A nanobody against archaeal ribosomal protein S9

The target, 30S ribosomal protein S9 from Archaea: MAKKTGKDTISTGKKKTATARASFKEGKGEVRINSHPLEQWGSDYERGIIMEPLQIAQSYISNCDISVNVIGGGRMGQAVATRTAIARGIYKWSKNNEKLRQAFLEYDNKLLAGDSRLKEACKPGRSKARARRQKSYR

The starting nanobody: QVQLQESGGGLVQAGGSLRLSCVASGRTVSNDTMVWFRQAPGKERKFVAAILLKVRFYAESVKGRFTISRDNAKNTVHLQMNSLKPEDTAVYYCHSIYLLDGEEYWGKGTQVTVSS

Computed backbone of the complex, before any changes:
């Protein structure tokens, strides 16, 4: 029997009472939340929140399937918790890739939740990217 | 550098269908977010549809009628447009976004005209 050489990646995210746990495995770029494809989960706005780390990190996860279980809170809290879990998990999946970490921080330092609110005071000028993060996809 | 070339536009009667294609060259865009925008004369460009990995987004005005898809082997993105209406008349632009490196590119557009 051939031994698996892959490594499961697991991450968490929280927003108020919402808690998300994401798991990562080799795959074809599928994303599921509570067993639903991301396309079918929530509103367009809520999906857009979750898409932020995915859009930044596409090259790191095209061969990865992401499954998120999220409970608690309201739908927006669940979307934010899921976004954090996904961002943290992609970072781990990339083996702590520094280029990816910087891209996440430059976009929105809350993506990783542990990097504080420095971007509000000292952000490098990524306001245009955040200002264009609207209900419609860019 | 990425170059995007749209094709498949034309004149069609209301209720008809068209299939747009956007072929990318210069590099593989399989890891880009690919977007279709449209612009009617005198109006600003408006979002139509996007594809990121296997996830697809649509403007409310086209949901159920338009389908975006990607063929990574041909470095191509498609927009299947069904049940076309005169208000779908516009120049349709393909747009690629590779946010990790801050790269964005636009195609030159293809005209779609839907007659009554």
């Amino acid at each position: 029997m051939a031994k698996k050489t892959g490594k499961d990646t697991i991450s968490t995210g929280k927003k108020k009472t919402a808690t998300a746990r994401a798991s990562f495995k080799e795959g074809k770029g599928e994303v599921r939340i509570n067993s639903h494809p991301l396309e079918q989960w929530g509103s367009d706005y809520e999906r857009g929140i979750i898409m932020e780390p995915l859009q930044i990190a596409q090259s790191y996860i095209s061969n990865c399937d992401i499954s998120v279980n999220v409970i608690g809170g309201g739908r927006m809290g669940q979307a934010v918790a899921t976004r954090t879990a996904i961002a943290r998990g992609i970072y781990k999946w990339s083996k702590n890739n520094e280029k990816l970490r910087q891209a996440f921080l430059e976009y929105d330092n809350k993506l990783l939740a542990g990097d504080s609110r420095l971007k509000e005071a000292c952000k490098p000028g990524r306001s245009k990217a955040r200002a264009r993060r609207q209900k419609s996809y860019r | 550098q990425v170059q995007l070339q749209e094709s498949g536009g034309g004149l069609v009667q209301a209720g008809g269908s068209l299939r747009l294609s956007c072929v990318a060259s210069g590099r593989t865009v399989s890891n880009d977010t690919m977007v279709w925008f449209r612009q009617a004369p005198g109006k600003e460009r408006k979002f139509v549809a996007a594809i990121l990995l296997k996830v697809r987004f649509y403007a409310e005005s086209v949901k159920g009628r338009f389908t975006i898809s990607r063929d990574n082997a041909k470095n191509t993105v498609h927009l299947q447009m069904n049940s076309l209406k005169p208000e779908d008349t516009a120049v349709y632009y393909c747009h690629s976004i590779y946010l990790l490196d801050g790269e964005e590119y636009w195609g030159k557009g293809t005209q779609v005209t839907v007659s009554s």

The site is mostly helical, centred on target residues Met51 to Ile61 and flanked by Lys28, Glu39 and Lys99. The nanobody, numbered sequentially along its chain, meets it chiefly through CDR2 and CDR3. No binding was measured; every structure and outcome here is a computed prediction. Each variant is compared with the parent sequence, the best design up to that point.

If the binder's Lys54 is changed to Arg, it is predicted to bind about as well as before. This CDR2 side chain rests against target Lys28. Arginine keeps that contact and adds a hydrogen bond to the Lys28 backbone, with no evident benefit, so the parent stands.

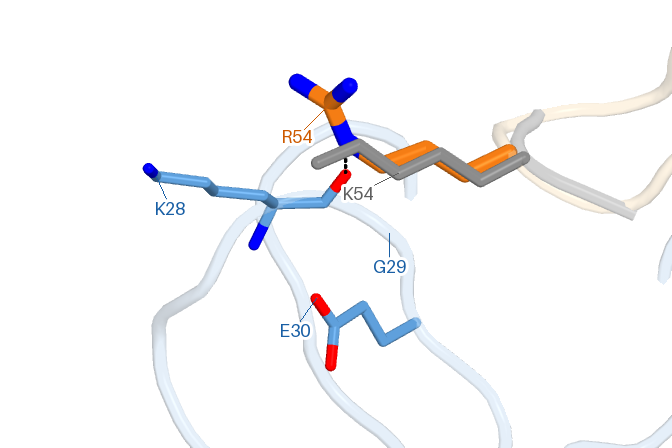
Lys54 to Arg beside target Lys28, Gly29 and Glu30, with the old side chain gray, the new one orange and target residues blue. In every panel, a dashed line is a polar contact in that particular model; the text counts only contacts that most of the models share.

Tested in silico, Leu99 to Ile in CDR3 looks like a severe downgrade. The leucine lies against target Gln55 and Ile56, whereas the variant yields no reliable complex. The two side chains are equally large and hydrophobic, so branching next to the backbone may be the difficulty.

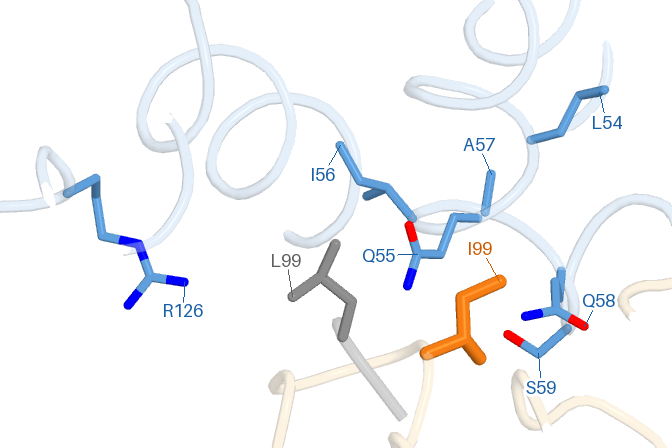
Leu99 to Ile, overlaid on the parent's pose, near target Gln55 and Ile56.

By the model's reckoning, the Leu52 to Val variant is a stronger binder than the parent. This CDR2 residue gives up target Leu54 but still touches Met51, Gln55 and Gln58. The binder shifts, and its Lys54 gains a hydrogen bond to the backbone of target Lys28. A shorter side chain may let the loop settle better against the helix. Val52 is carried forward.

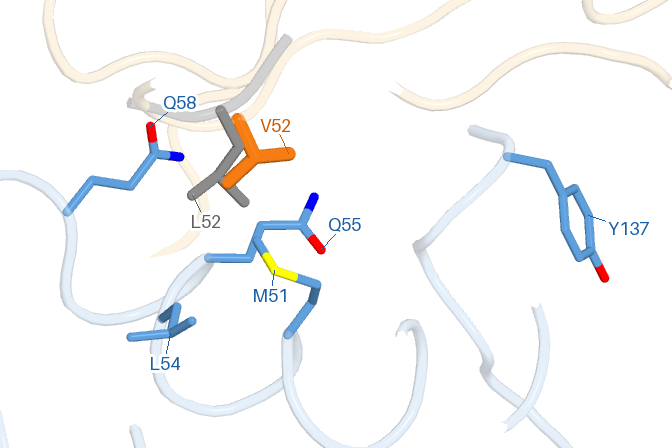
Leu52 to Val with target Met51, Leu54, Gln55 and Gln58.

Once the binder's Lys54 is changed to Asp, the predicted interaction is badly undermined, and no dependable pose emerges. An acid might seem a natural partner for target Lys28, but the lysine's hydrogen bond is to the backbone. Aspartate is short and cannot donate to a carbonyl, which may explain the loss.

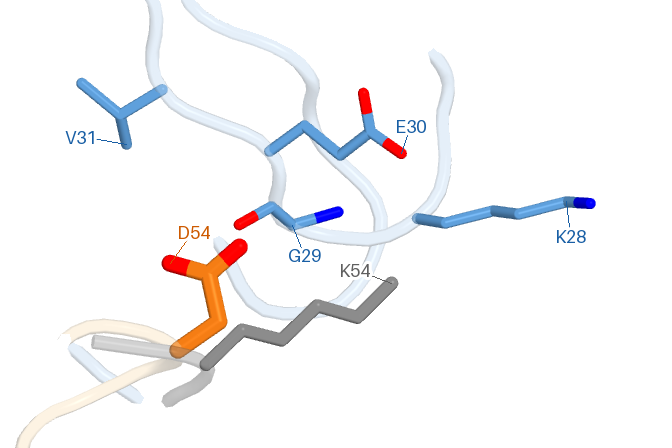
Lys54 to Asp, overlaid on the parent's pose, near target Lys28 to Val31.

Where Val55 in CDR2 is changed to Ile, predicted affinity climbs. Both residues touch target Glu39 and Met51, but with a shift in pose isoleucine also reaches Val31. Its extra carbon plausibly fills out a hydrophobic patch. Ile55 joins the parent sequence.

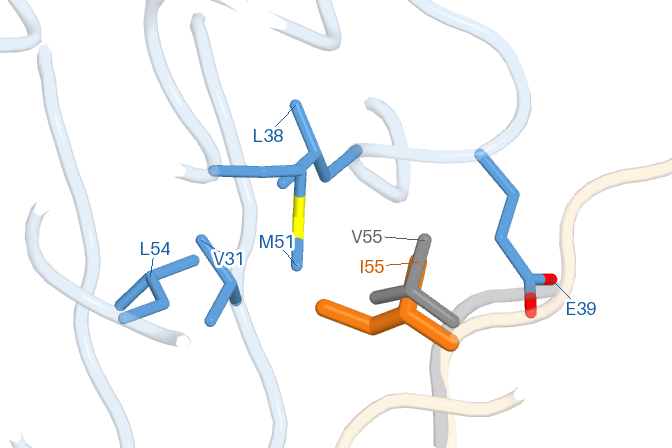
Val55 to Ile among target Val31, Leu38, Glu39 and Met51.

If Asp101 in CDR3 is mutated to Trp, the binder is expected to hold the target less well. A salt bridge to target Lys99 becomes simple packing, and the binder's Tyr98 loses its hydrogen bond to target Ser59. The indole seems a poor exchange for a complementary charge, and the mutation is dropped.

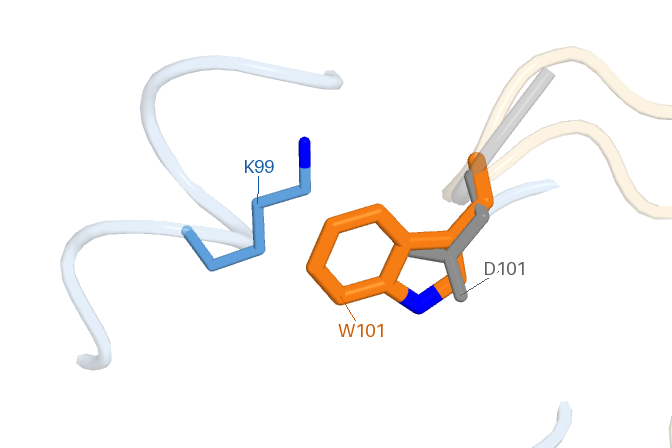
Asp101 to Trp beside target Lys99.

Made together, Lys54 to Arg and Gly102 to Lys look like an upgrade in silico. In CDR3, where glycine had no lasting contact, Lys102 forms a salt bridge with target Glu106. Arg54 lacks the lysine's backbone hydrogen bond and lies against target Lys28 and Gly29, despite the like charge of Lys28. Arginine alone was neutral in an earlier parent, which points to the salt bridge, but Lys102 is never tested alone. Both mutations are kept.

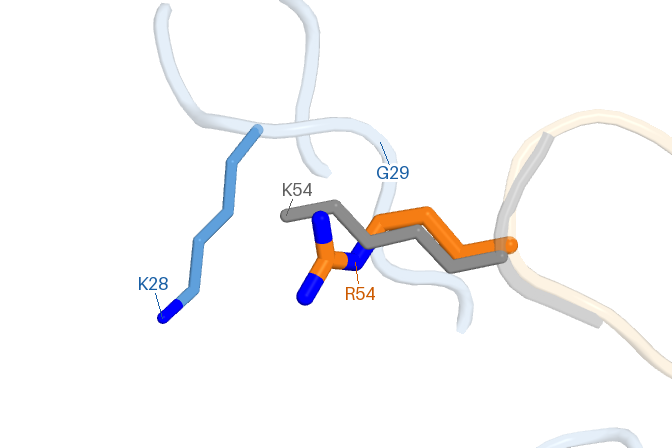
Lys54 to Arg, one of the two mutations, beside target Lys28 and Gly29.

The model rates the Leu53 to Asp variant a far weaker binder than the parent, and cannot place it with confidence. This CDR2 leucine nestles against target Gln58, Ile61 and Ser62, while its backbone hydrogen bonds to Gln58. Burying a carboxylate there would probably cost hydration with no opposite charge to compensate.

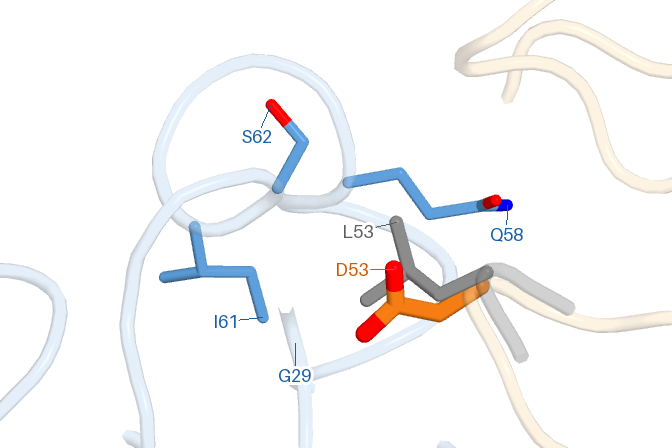
Leu53 to Asp, overlaid on the parent's pose, near target Gln58, Ile61 and Ser62.

With the binder's Tyr58 changed to Glu, the modelled interaction is essentially preserved. Neither side chain at this CDR2 position holds a steady contact. The binder's Arg54 trades its contact with target Gly29 for a hydrogen bond to the Lys28 backbone. The parent remains as it was.

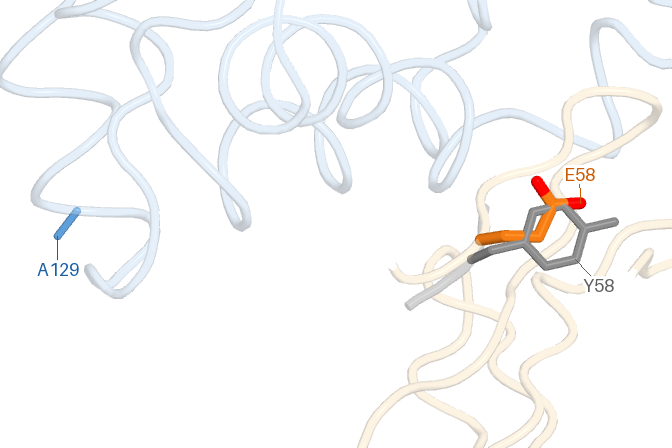
Tyr58 to Glu, shown with target Ala129.

Where Val52 to Leu is combined with Leu53 to Lys, predicted affinity falls steeply. Both parent residues sit on the helix around target Gln58, and the variant has no credible pose. Leu52 was less favorable earlier but still allowed a complex, so a charge at binder position 53 is the likelier culprit, though the pair does not isolate it.

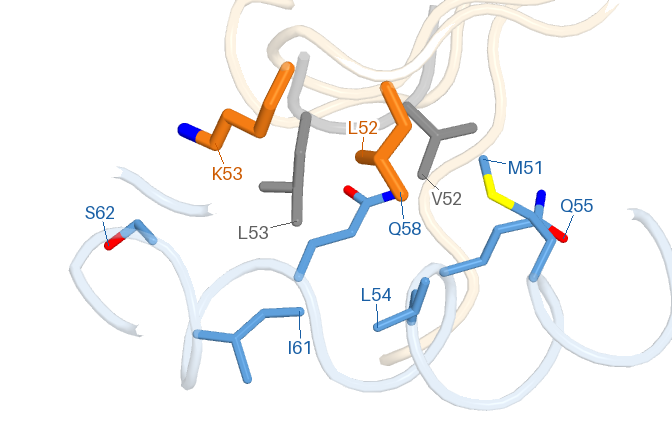
Val52 to Leu and Leu53 to Lys with target Met51, Gln55, Gln58, Ile61 and Ser62.

Given Val52 to Phe, the nanobody is predicted to bind worse. The ring adds target Leu54 to valine's contacts, and the backbone of binder Asp32 gains a hydrogen bond to target Gln58. However, binder Asn31 loses its packing on Gln58, Leu53 its hydrogen bond to that residue, and Arg54 its contact with target Gly29. The bulk appears to displace its neighbors, and valine stays.

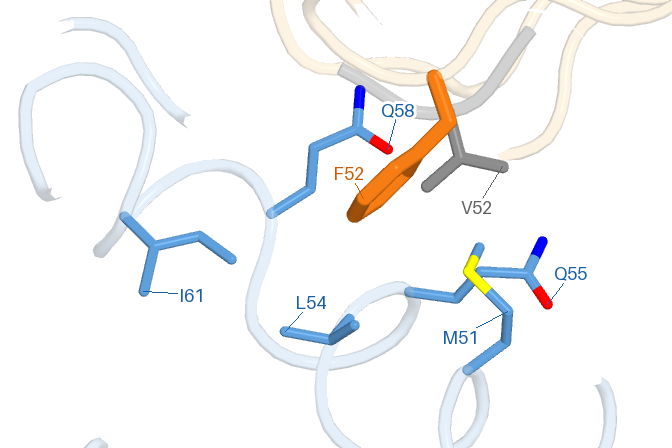
Val52 to Phe with target Met51, Leu54, Gln55 and Gln58.

Checked in silico, Asp101 to Met looks like a downgrade. Methionine only grazes target Lys99, so the salt bridge is gone. The pose shifts, parting the binder's Leu100 from the target's Leu100. New contacts from binder Arg54 to the target's Lys28 backbone and from binder Phe57 to target Arg47 do not make up the difference. As with tryptophan, the missing negative charge is the probable cause.

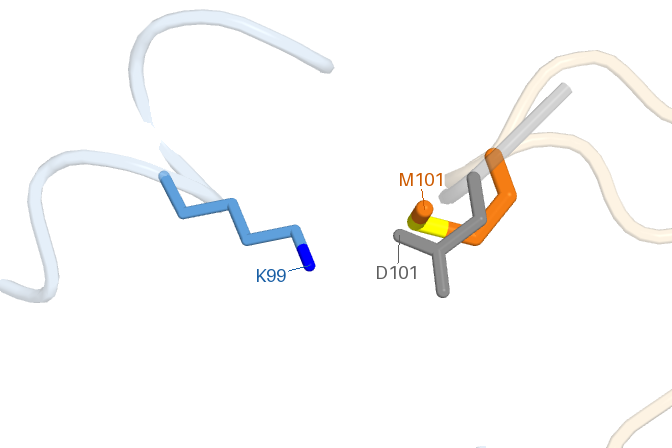
Asp101 to Met beside target Lys99.

By the model's estimate, the variant with Asn31 to Thr and Lys102 to Tyr is weaker than the parent. In CDR1, threonine keeps asparagine's contacts with target Gln58 and Ser59. Tyr102 offers target Glu106 a hydrogen bond in place of a salt bridge, and the pose moves. The lost charge pair is a plausible reason, but the two effects cannot be separated. Neither mutation is kept.

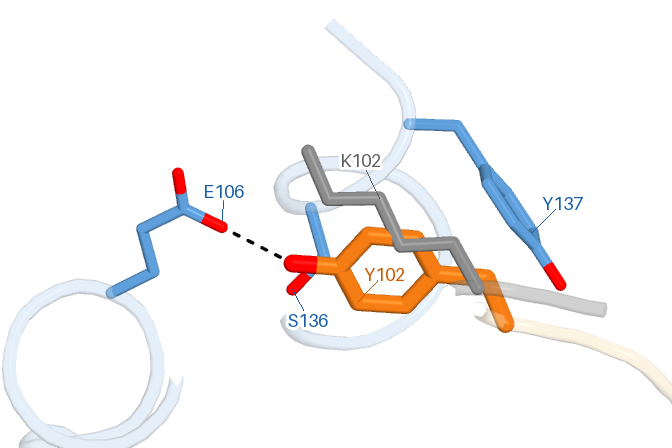
Lys102 to Tyr, one of the two mutations, with target Glu106, Ser136 and Tyr137.

Once the binder's His95 becomes Pro, the computed interaction is greatly weakened. Neither residue has a steady target contact, yet the pose shifts. Binder Asn31 leaves target Gln58 and Ser59, and Val52 slides from target Gln58 toward Leu54, while binder Thr33 and Arg54 gain hydrogen bonds. Proline lacks an amide hydrogen and restricts the backbone, so it may distort the base of CDR3.

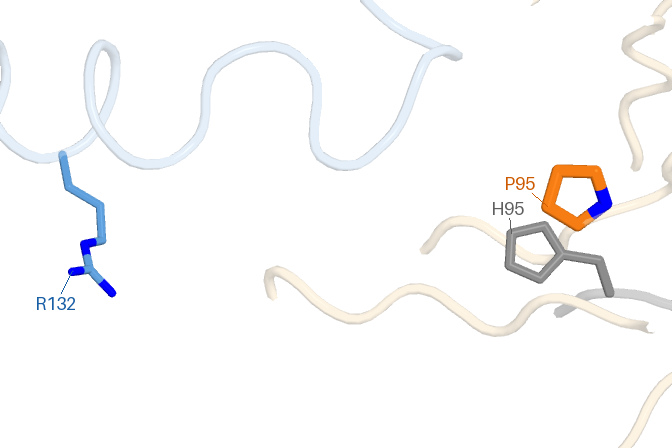
His95 to Pro, shown with target Arg132.

Where the binder's Val52 is changed to Ile, expected affinity slips. Both touch target Met51, Gln55 and Gln58, so the contacts do not explain the result. It does fit the leucine and phenylalanine results, which suggest little room for anything larger than valine.

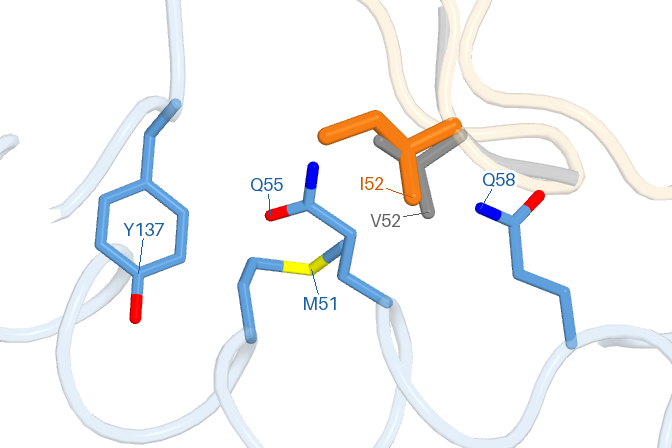
Val52 to Ile with target Met51, Gln55 and Gln58.

If Tyr98 in CDR3 is changed to Asn, binding is predicted to be much the same. The hydrogen bond to target Ser59 disappears, as do the contacts of binder Arg54 with target Gly29 and between the two Leu100 residues. These seem to contribute little here, and the parent is retained.

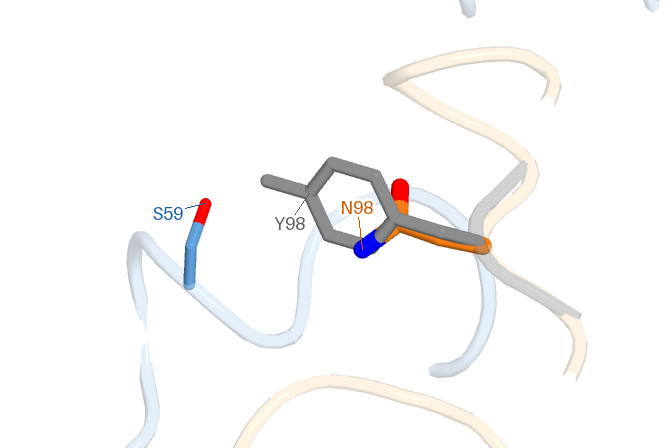
Tyr98 to Asn beside target Ser59.

The best design carries Leu52 to Val, Lys54 to Arg, Val55 to Ile and Gly102 to Lys. It has a confidently modelled interface and is predicted to bind far better than the starting nanobody.

Its sequence: QVQLQESGGGLVQAGGSLRLSCVASGRTVSNDTMVWFRQAPGKERKFVAAIVLRIRFYAESVKGRFTISRDNAKNTVHLQMNSLKPEDTAVYYCHSIYLLDKEEYWGKGTQVTVSS

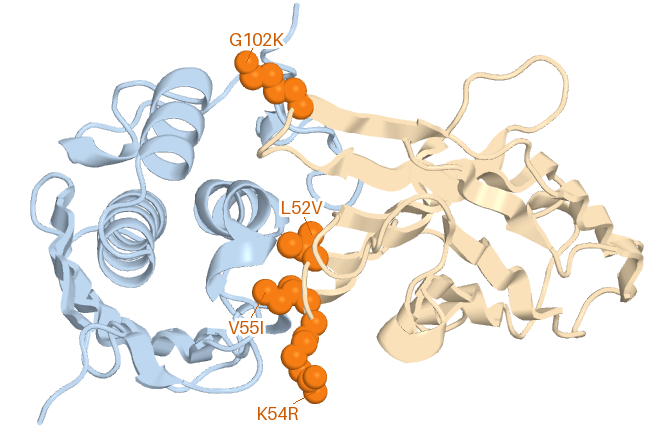
The final complex, with the target pale blue, the binder pale orange and the side chains that differ from the start as orange spheres.

The predictions favor a binder with closely fitted aliphatic side chains along the target's central helix. These are a small valine at binder position 52 against Met51, Gln55 and Gln58, leucine at 53 against Ile61, isoleucine at 55 reaching Val31, and leucine at 99 against Gln55 and Ile56. Around this core they favor complementary charges, with binder Asp101 facing target Lys99 and, less certainly, binder Lys102 facing target Glu106. Binder position 54 suits a long lysine or arginine beside target Lys28, while positions 58 and 98 tolerate the substitutions tried. The changes to avoid in the binder are extra bulk at 52, charge at 53, aspartate at 54, proline at 95, isoleucine at 99 and hydrophobic replacements for the acid at 101.